Editing a nanobody against a Flavobacterium DUF5655 protein

The starting design is a 124-residue nanobody whose CDR2 and CDR3 loops meet a DUF5655 domain-containing protein from Flavobacterium. Every structure and binding outcome here is a computational prediction, not a measurement.

Target sequence: MTRKEHWKNQLNNYTELIEKYKWKQEPMLELVKLFLTNGISELFFPSNSHAALGLSKFANYPLRTEHNMVFISYDQDEDIFKIYFYRGKKNDWLFKKETTVVEDKDINRIKYWLNLI

Starting nanobody: QVQLQESGGGLVQAGESLRLSCAASGGSISSYDMGWFRQAPGKEREFVASIGSIIGNTYAMDFVKGRFTISRDNSKNTLYLQMNSLKPEDTAVYYCAAQGGERPILREEDIDYWGQGTQVTVSS

The predicted pose of the binder on its target:
């Protein structure tokens, strides 16, 4: 399965959560659509940690978890995005950022983190 | 190979609380998405709640939202379900479940390890 096919599967994944499970994950679906058009999908591989979207330079599990990753979830009870900057070598995350809107400054920080390796 | 064993079920009155535990052995649960399913008599097994392995994000179905809380303690290799404000319709066998890999939700057909179940009975 190609990187592009993996990204298209994320559209299907969030559509299923919304339609079948009635989870309020429309913001994640819109974020995936944005990533398909703003170049993120051409730079990084997507994954899932439960309903959170994972981003990595590496295609394969579990190798990707040994390197820096970013996880993005939408907390539907708080109506807020949570962005986790994961430290693969430490097997934990450095910090969490909360935001109601994922902006260009957040996307630039995500790109920076994922390129640190 | 991971083995899962539920405990903490029993008979309670409506409005009371129970805490279910799911102890794991034969391997660590730290890399698994974990969850609870339940099966009432004559019904199909249904998803209740789940918790992610890496960031601990939690999700629950609307029929238990606000009443049940899922949690995990990796140092004790144990998953929990705190069940508050119990109703007779919560009567079921509750199953612990573990799923490896990177999937957006715990689907029954994709579960790698199941517990044997613990009975919860809520009388009116």
């Amino acid at each position: 399965m190609t990187r592009k096919e993996h990204w298209k599967n994320q559209l299907n994944n969030y559509t299923e959560l919304i339609e079948k499970y009635k989870w309020k994950q429309e913001p994640m679906l819109e974020l995936v659509k944005l990533f398909l058009t703003n170049g993120i999908s051409e730079l990084f591989f997507p994954s899932n940690s439960h309903a959170a979207l994972g981003l990595s330079k590496f295609a394969n599990y579990p190798l990707r978890t040994e390197h820096n990753m970013v996880f993005i979830s939408y907390d539907q009870d708080e109506d807020i995005f949570k962005i986790y900057f994961y430290r693969g070598k430490k097997n934990d995350w450095l910090f969490k950022k909360e935001t109601t809107v994922v902006e260009d400054k957040d996307i630039n920080r995500i790109k920076y983190w994922l390129n640190l390796i | 190979q991971v083995q899962l064993q539920e405990s903490g079920g029993g008979l309670v009155q409506a409005g009371e609380s129970l805490r279910l535990s799911c102890a794991a052995s034969g391997g660590s649960i730290s890399s698994y998405d974990m969850g609870w399913f339940r099966q009432a008599p004559g019904k199909e097994r249904e998803f209740v709640a789940s918790i992610g392995s890496i960031i601990g994000n939690t999700y629950a179905m609307d029929f238990v939202k606000g009443r049940f809380t899922i949690s995990r303690d990796n140092s004790k290799n144990t998953l929990y379900l705190q069940m508050n404000s119990l109703k007779p319709e919560d009567t079921a066998v509750y199953y612990c479940a573990a799923q490896g890999g990177e999937r957006p939700i715990l689907r029954e057909e994709d579960i790698d390890y199941w517990g044997q179940g613990t009975q919860v009975t809520v009388s009116s």

Numbering runs sequentially along each chain, not by an antibody scheme. CDR2 lies across the target's H50 loop and the strand residues F71 and Y84. CDR3 reaches helical target residues N13, L17 and Y21 and forms salt bridges with target E16 and R64. The framework touches target W23 and D77. All edits are in the nanobody, and each mutant is built from the current lead, initially this design.

1. Problem: In CDR3, P104 rests against target N13 and N48, with a backbone hydrogen bond to target A51. Is P104→I worth synthesizing for tighter binding? Solution: Likely yes; it is predicted to bind better and becomes the current lead. Isoleucine keeps those contacts and adds nonpolar contact with target Y14, L17 and A51, probably filling a hydrophobic pocket more fully.

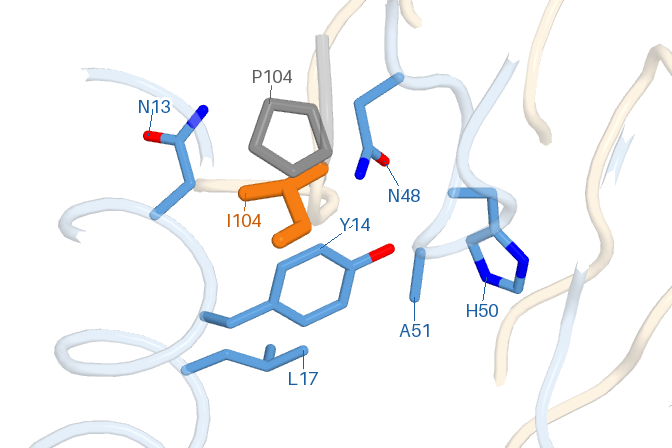
P104→I among target N13, Y14, L17, N48 and A51, with the old side chain gray, the new one orange and target residues blue. Here and below, any dashes link polar atoms that lie close in one sampled model; the discussion ignores those that don't recur across predictions.

2. Problem: CDR3's R103 makes backbone hydrogen bonds with target N48 and H50. Which binds more strongly, R103→Q or the current lead? Solution: Neither; they are predicted to be about equivalent, so the lead stays. Glutamine retains the H50 bond, though not the N48 one. Main-chain bonding probably makes the side chain's identity secondary.

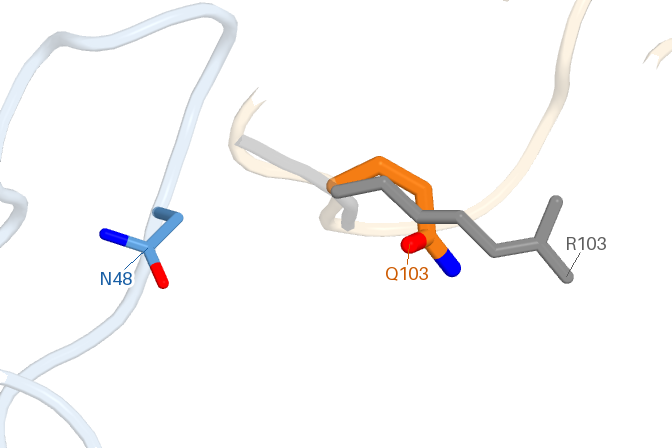
R103→Q beside target N48.

3. Problem: D33 in CDR1 only grazes target S49 and H50. Is D33→E an improvement or a regression? Solution: A predicted regression. Glutamate hydrogen-bonds to both, but the binder's N57 loses bonds to H50. The longer side chain may disturb a better arrangement than it creates.

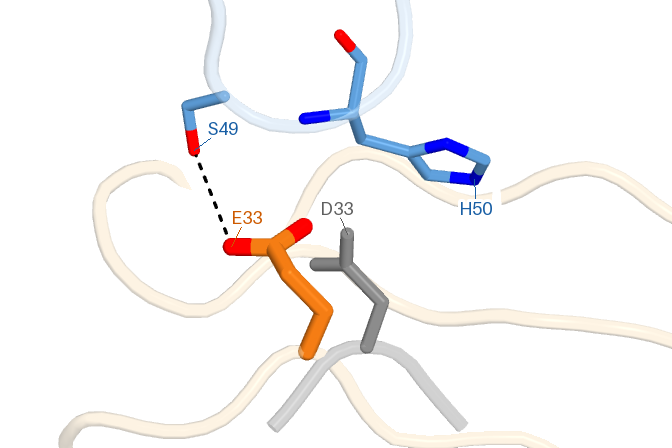
D33→E beside target S49 and H50.

4. Problem: CDR2's I55 sits against target A52, Y84 and W93. After I55→K, does the binder hold on more or less avidly? Solution: Much less avidly, the prediction says. Lysine hydrogen-bonds to target S73 and still meets Y84, but leaves A52 and W93. A charge probably suits this largely aromatic patch poorly.

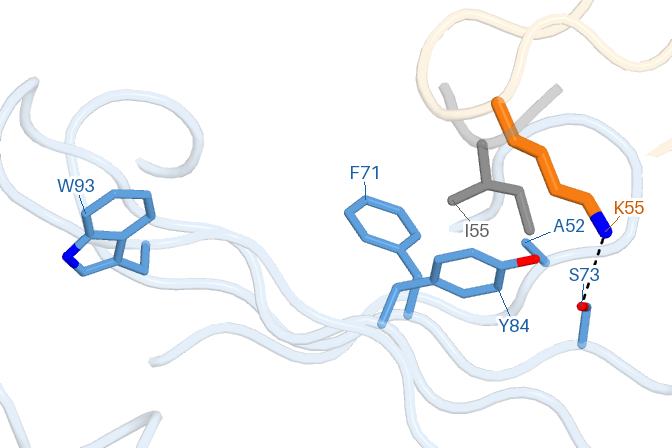
I55→K with target A52, S73, Y84 and W93.

5. Problem: I104 contacts target N13, Y14, L17, N48 and A51. Is I104→L worth making? Solution: Probably not; predicted binding is about unchanged. Leucine drops Y14 but keeps N13, L17, N48 and the backbone bond to A51. Hydrophobic bulk seems to matter more than exact branching.

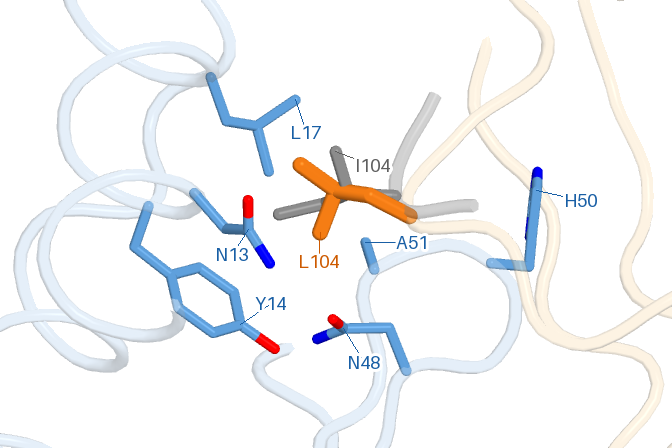
I104→L among target N13, Y14, L17, N48 and A51.

6. Problem: N57 in CDR2 hydrogen-bonds with both the backbone and side chain of target H50. How does N57→L rank against the current lead? Solution: The lead is predicted to bind far more strongly. Leucine rests against target S73, and the H50 bonds vanish, as does the one from binder G52. Though similar in size, leucine lacks the amide that likely anchors this loop.

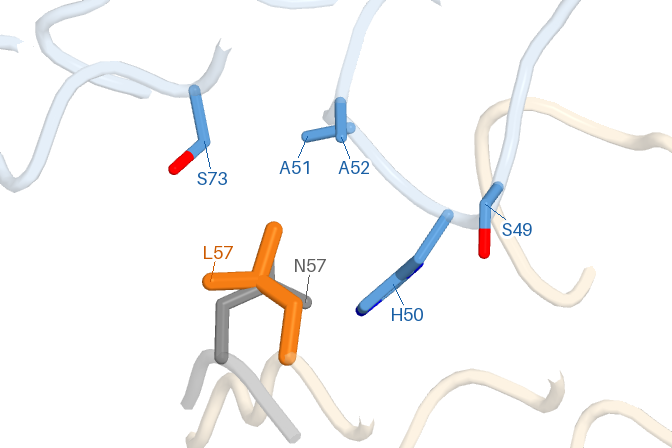
N57→L near target H50 and S73.

7. Problem: Near N57 and its bonds to target H50, binder Y59 touches target W23 and Q76. Does N57→G with Y59→R improve binding or set it back? Solution: A large setback is predicted. Arginine contacts target W23 and H50 and bonds to the target's Y74 backbone, while glycine hardly reaches H50. Losing asparagine's bonds is a plausible cause, but the edits' effects cannot be separated.

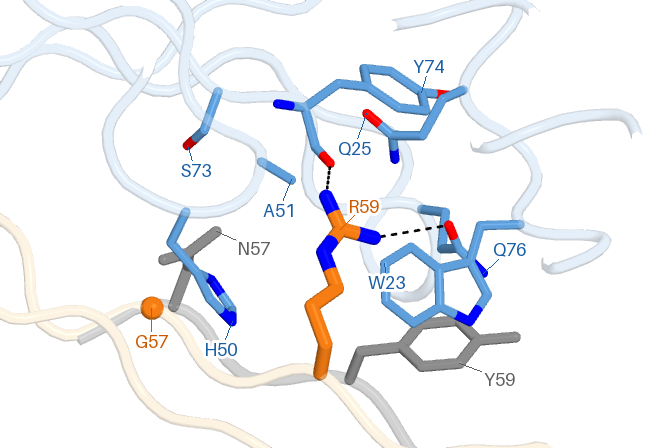
N57→G and Y59→R near target W23, H50, Y74 and Q76.

8. Problem: CDR2's G52 hydrogen-bonds to target H50 through its backbone. Does G52→Q make binding more or less avid? Solution: Far less avid, by prediction. Glutamine presses against target S49 and H50 and bonds to the S49 backbone, but G52's original bond disappears and binder N57 loses bonds to H50. There seems to be little room for a side chain.

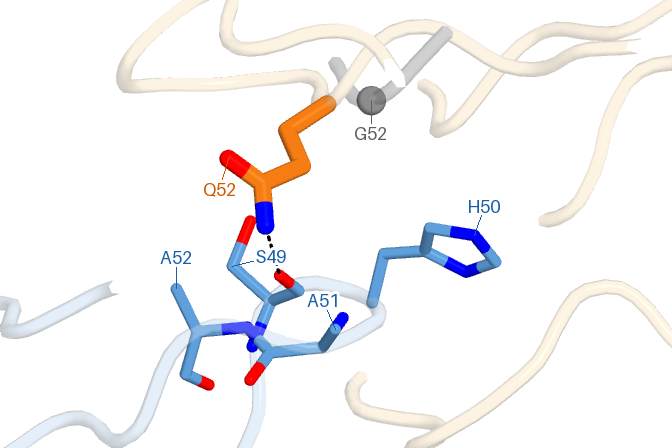
G52→Q beside target S49 and H50.

9. Problem: I54 in CDR2 leans on target F71 and W93. Does I54→E merit synthesis? Solution: Probably not; modelled binding is about level. Glutamate keeps the F71 contact and gives up W93. This position may be exposed enough to leave a charge in water.

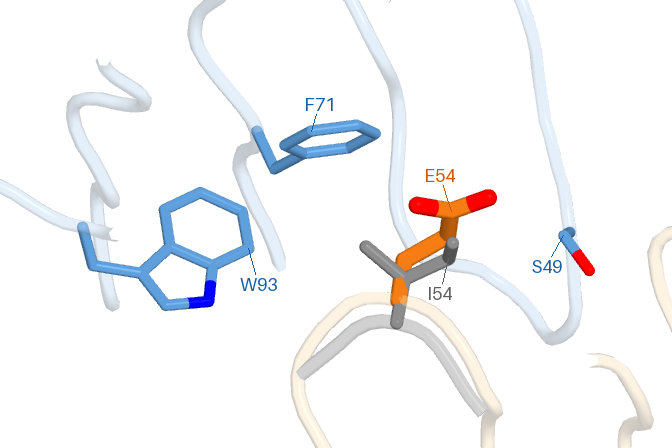
I54→E with target F71 and W93.

10. Problem: I104 occupies the pocket lined by target N13, Y14, L17, N48 and A51. Which is the stronger binder, I104→R or the current lead? Solution: The lead, by a wide predicted margin. Arginine gains a hydrogen bond to target N13 and a salt bridge with target E16, but loses the pocket packing and the A51 backbone bond. Several binder bonds to target H50 also go. The new polar contacts apparently cannot replace a filled pocket.

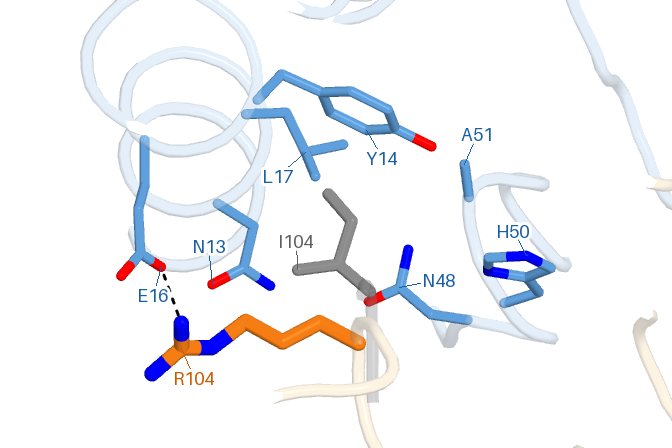
I104→R near target N13, Y14, E16, L17 and A51.

11. Problem: CDR3's E102 forms a salt bridge with target R64. Is E102→S a step forward or back? Solution: A long step back in predicted binding. Serine still hydrogen-bonds to R64, but is short and neutral, which suggests that the charge pairing matters.

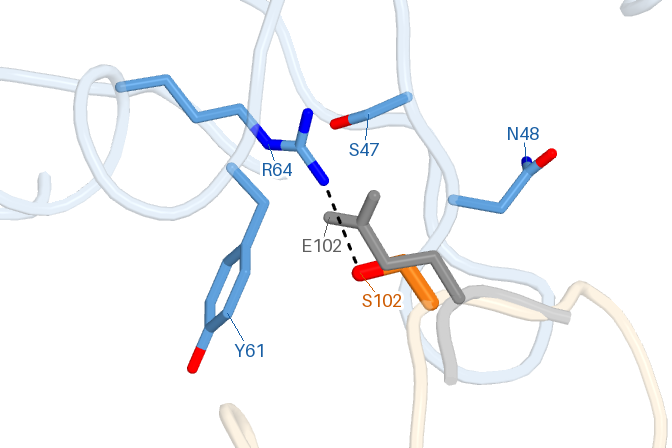
E102→S near target Y61 and R64.

12. Problem: I104 fills its pocket, while CDR3's R107 pairs with target E16 and bonds to and lies against target Y21. With I104→M and R107→I, is binding more or less avid? Solution: Neither, as modelled, so both edits are dropped. Methionine keeps the pocket contacts and adds a backbone bond to target H50; I107 retains only contact with Y21. The salt bridge may be dispensable, or the edits may offset each other.

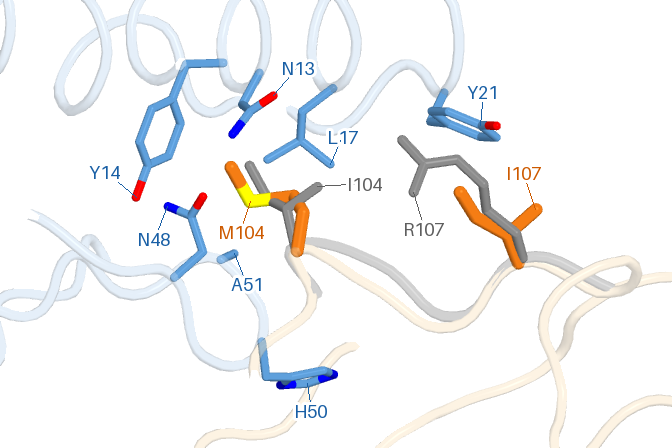
I104→M and R107→I with target N13, Y14, L17, Y21 and H50.

13. Problem: Y59 touches target W23 and Q76, and I104 sits in the pocket by target L17. Is Y59→L with I104→M worth synthesizing? Solution: Likely yes; predicted binding improves, and both edits enter the current lead. Leucine nestles against target W23, H50 and A51, while methionine preserves the pocket contacts. Binder A60 gains a backbone bond to W23, and binder M61 meets target Y21. The smaller residue at 59 may allow closer seating, though neither edit is tested alone.

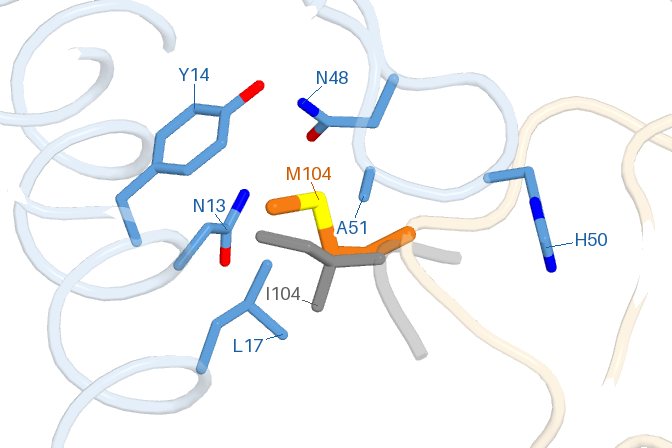
I104→M among target N13, Y14, L17, N48 and A51.

14. Problem: G52 bonds to target H50, which CDR3's L106 merely brushes. How does G52→H with L106→S rank against the current lead? Solution: The lead is predicted to be far stronger. Histidine keeps the backbone bond and contacts target S49, H50 and F71, and serine meets target Y21, but the pose shifts and binder N57 loses bonds to H50. Crowding at 52 would fit the glutamine result, although L106→S may contribute.

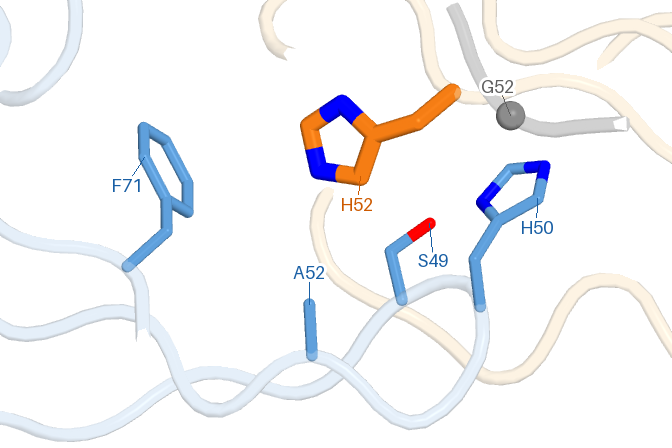
G52→H with target S49, H50 and F71.

15. Problem: R107 now pairs with target E16 but lies near the like charge of target K20. Is R107→Y an improvement or a regression? Solution: Neither; it is computed to perform on par. Tyrosine hydrogen-bonds to E16, perhaps trading a weaker attraction for relief from repulsion.

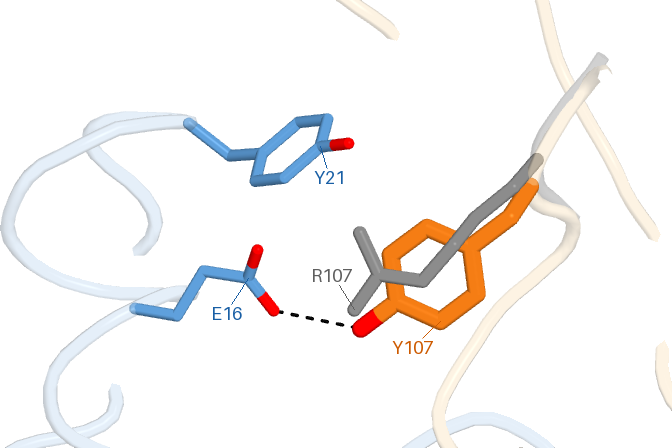
R107→Y near target E16 and Y21.

16. Problem: G52 bonds to target H50, and R103 to the backbone of target N48 and H50. Do G52→L and R103→H together raise or lower avidity? Solution: They lower it sharply in the prediction. Histidine keeps R103's backbone bonds, whereas leucine lodges against target S49 and H50, and binder N57 again loses bonds to H50. Bulk at 52 is the likelier cause, though not isolated here.

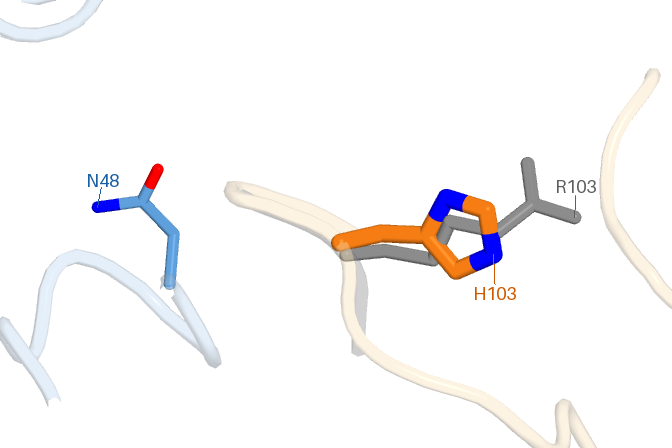
R103→H beside target N48.

17. Problem: CDR2's I51 scarcely contacts target H50, and R107 sits by target E16 and K20. Is I51→K with R107→H worth making? Solution: Probably not; expected binding is about the same. Lysine remains marginal to the interface, and histidine only skims target E16 and Y21. Neither position seems to carry much of the binding.

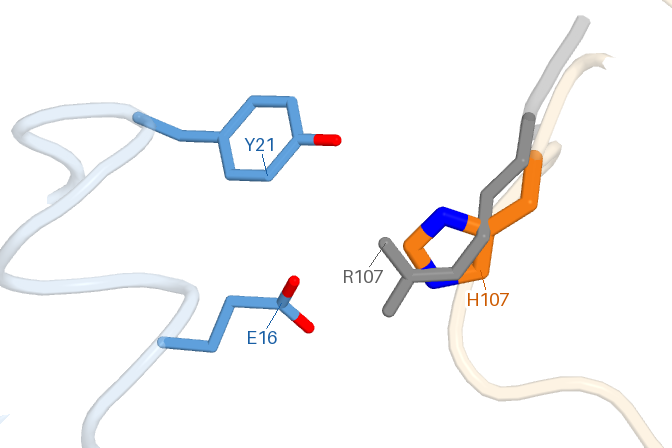
R107→H near target E16 and Y21.

18. Problem: G52 bonds to target H50, and CDR3's I105 lies against target L17, Y21 and W23. Which binds more strongly, G52→L with I105→V or the current lead? Solution: The lead is predicted to be far stronger. The mutant cannot be placed reliably on the target, so contacts offer no explanation. The result fits the other G52 mutants and leaves valine's own effect unknown.

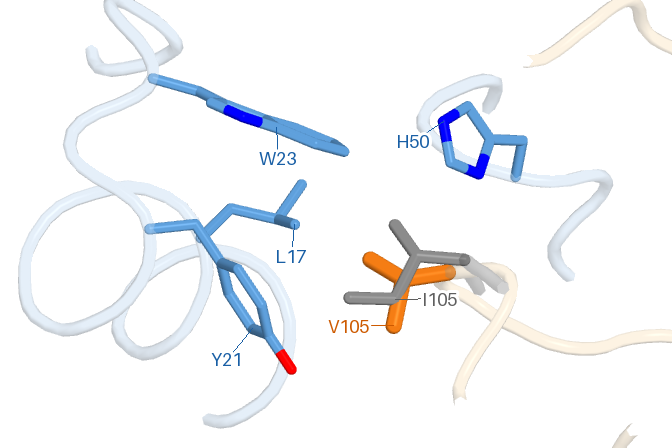
I105→V with target L17, Y21, W23 and H50.

The best design overall is mutant 13, which differs from the start by Y59→L and P104→M. It is predicted to bind far better than the start, with a confidently modelled interface.

Final nanobody: QVQLQESGGGLVQAGESLRLSCAASGGSISSYDMGWFRQAPGKEREFVASIGSIIGNTLAMDFVKGRFTISRDNSKNTLYLQMNSLKPEDTAVYYCAAQGGERMILREEDIDYWGQGTQVTVSS

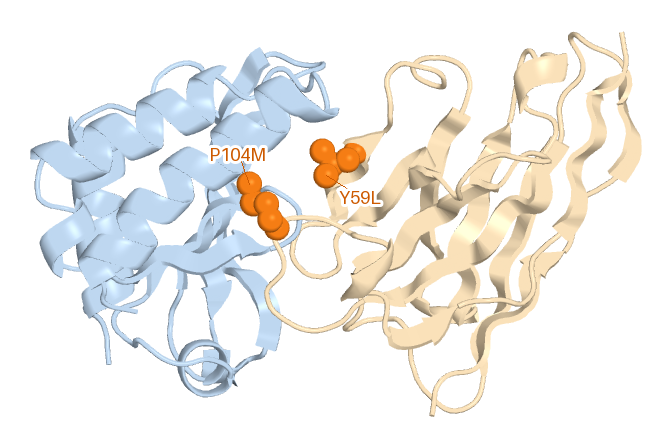
The final complex, with the target pale blue, the binder pale orange and side chains that differ from the start as orange spheres.

The predictions favor a binder that preserves its hydrogen bonds around target H50, with glycine at 52, asparagine at 57 and aspartate rather than glutamate at 33. They favor a sizeable hydrophobic side chain at 104 (isoleucine, leucine or methionine) beside target L17, isoleucine at 55 against target Y84, and glutamate at 102 opposite target R64. Leucine at 59 and isoleucine at 105 cover target W23 in the best design, though their individual contributions are untested. Binder positions 54, 103 and 107, and probably 51, tolerate the changes tried. The predictions argue against bulk at 52, positive charge at 55 or 104, and new contacts made at the expense of the bonds to target H50.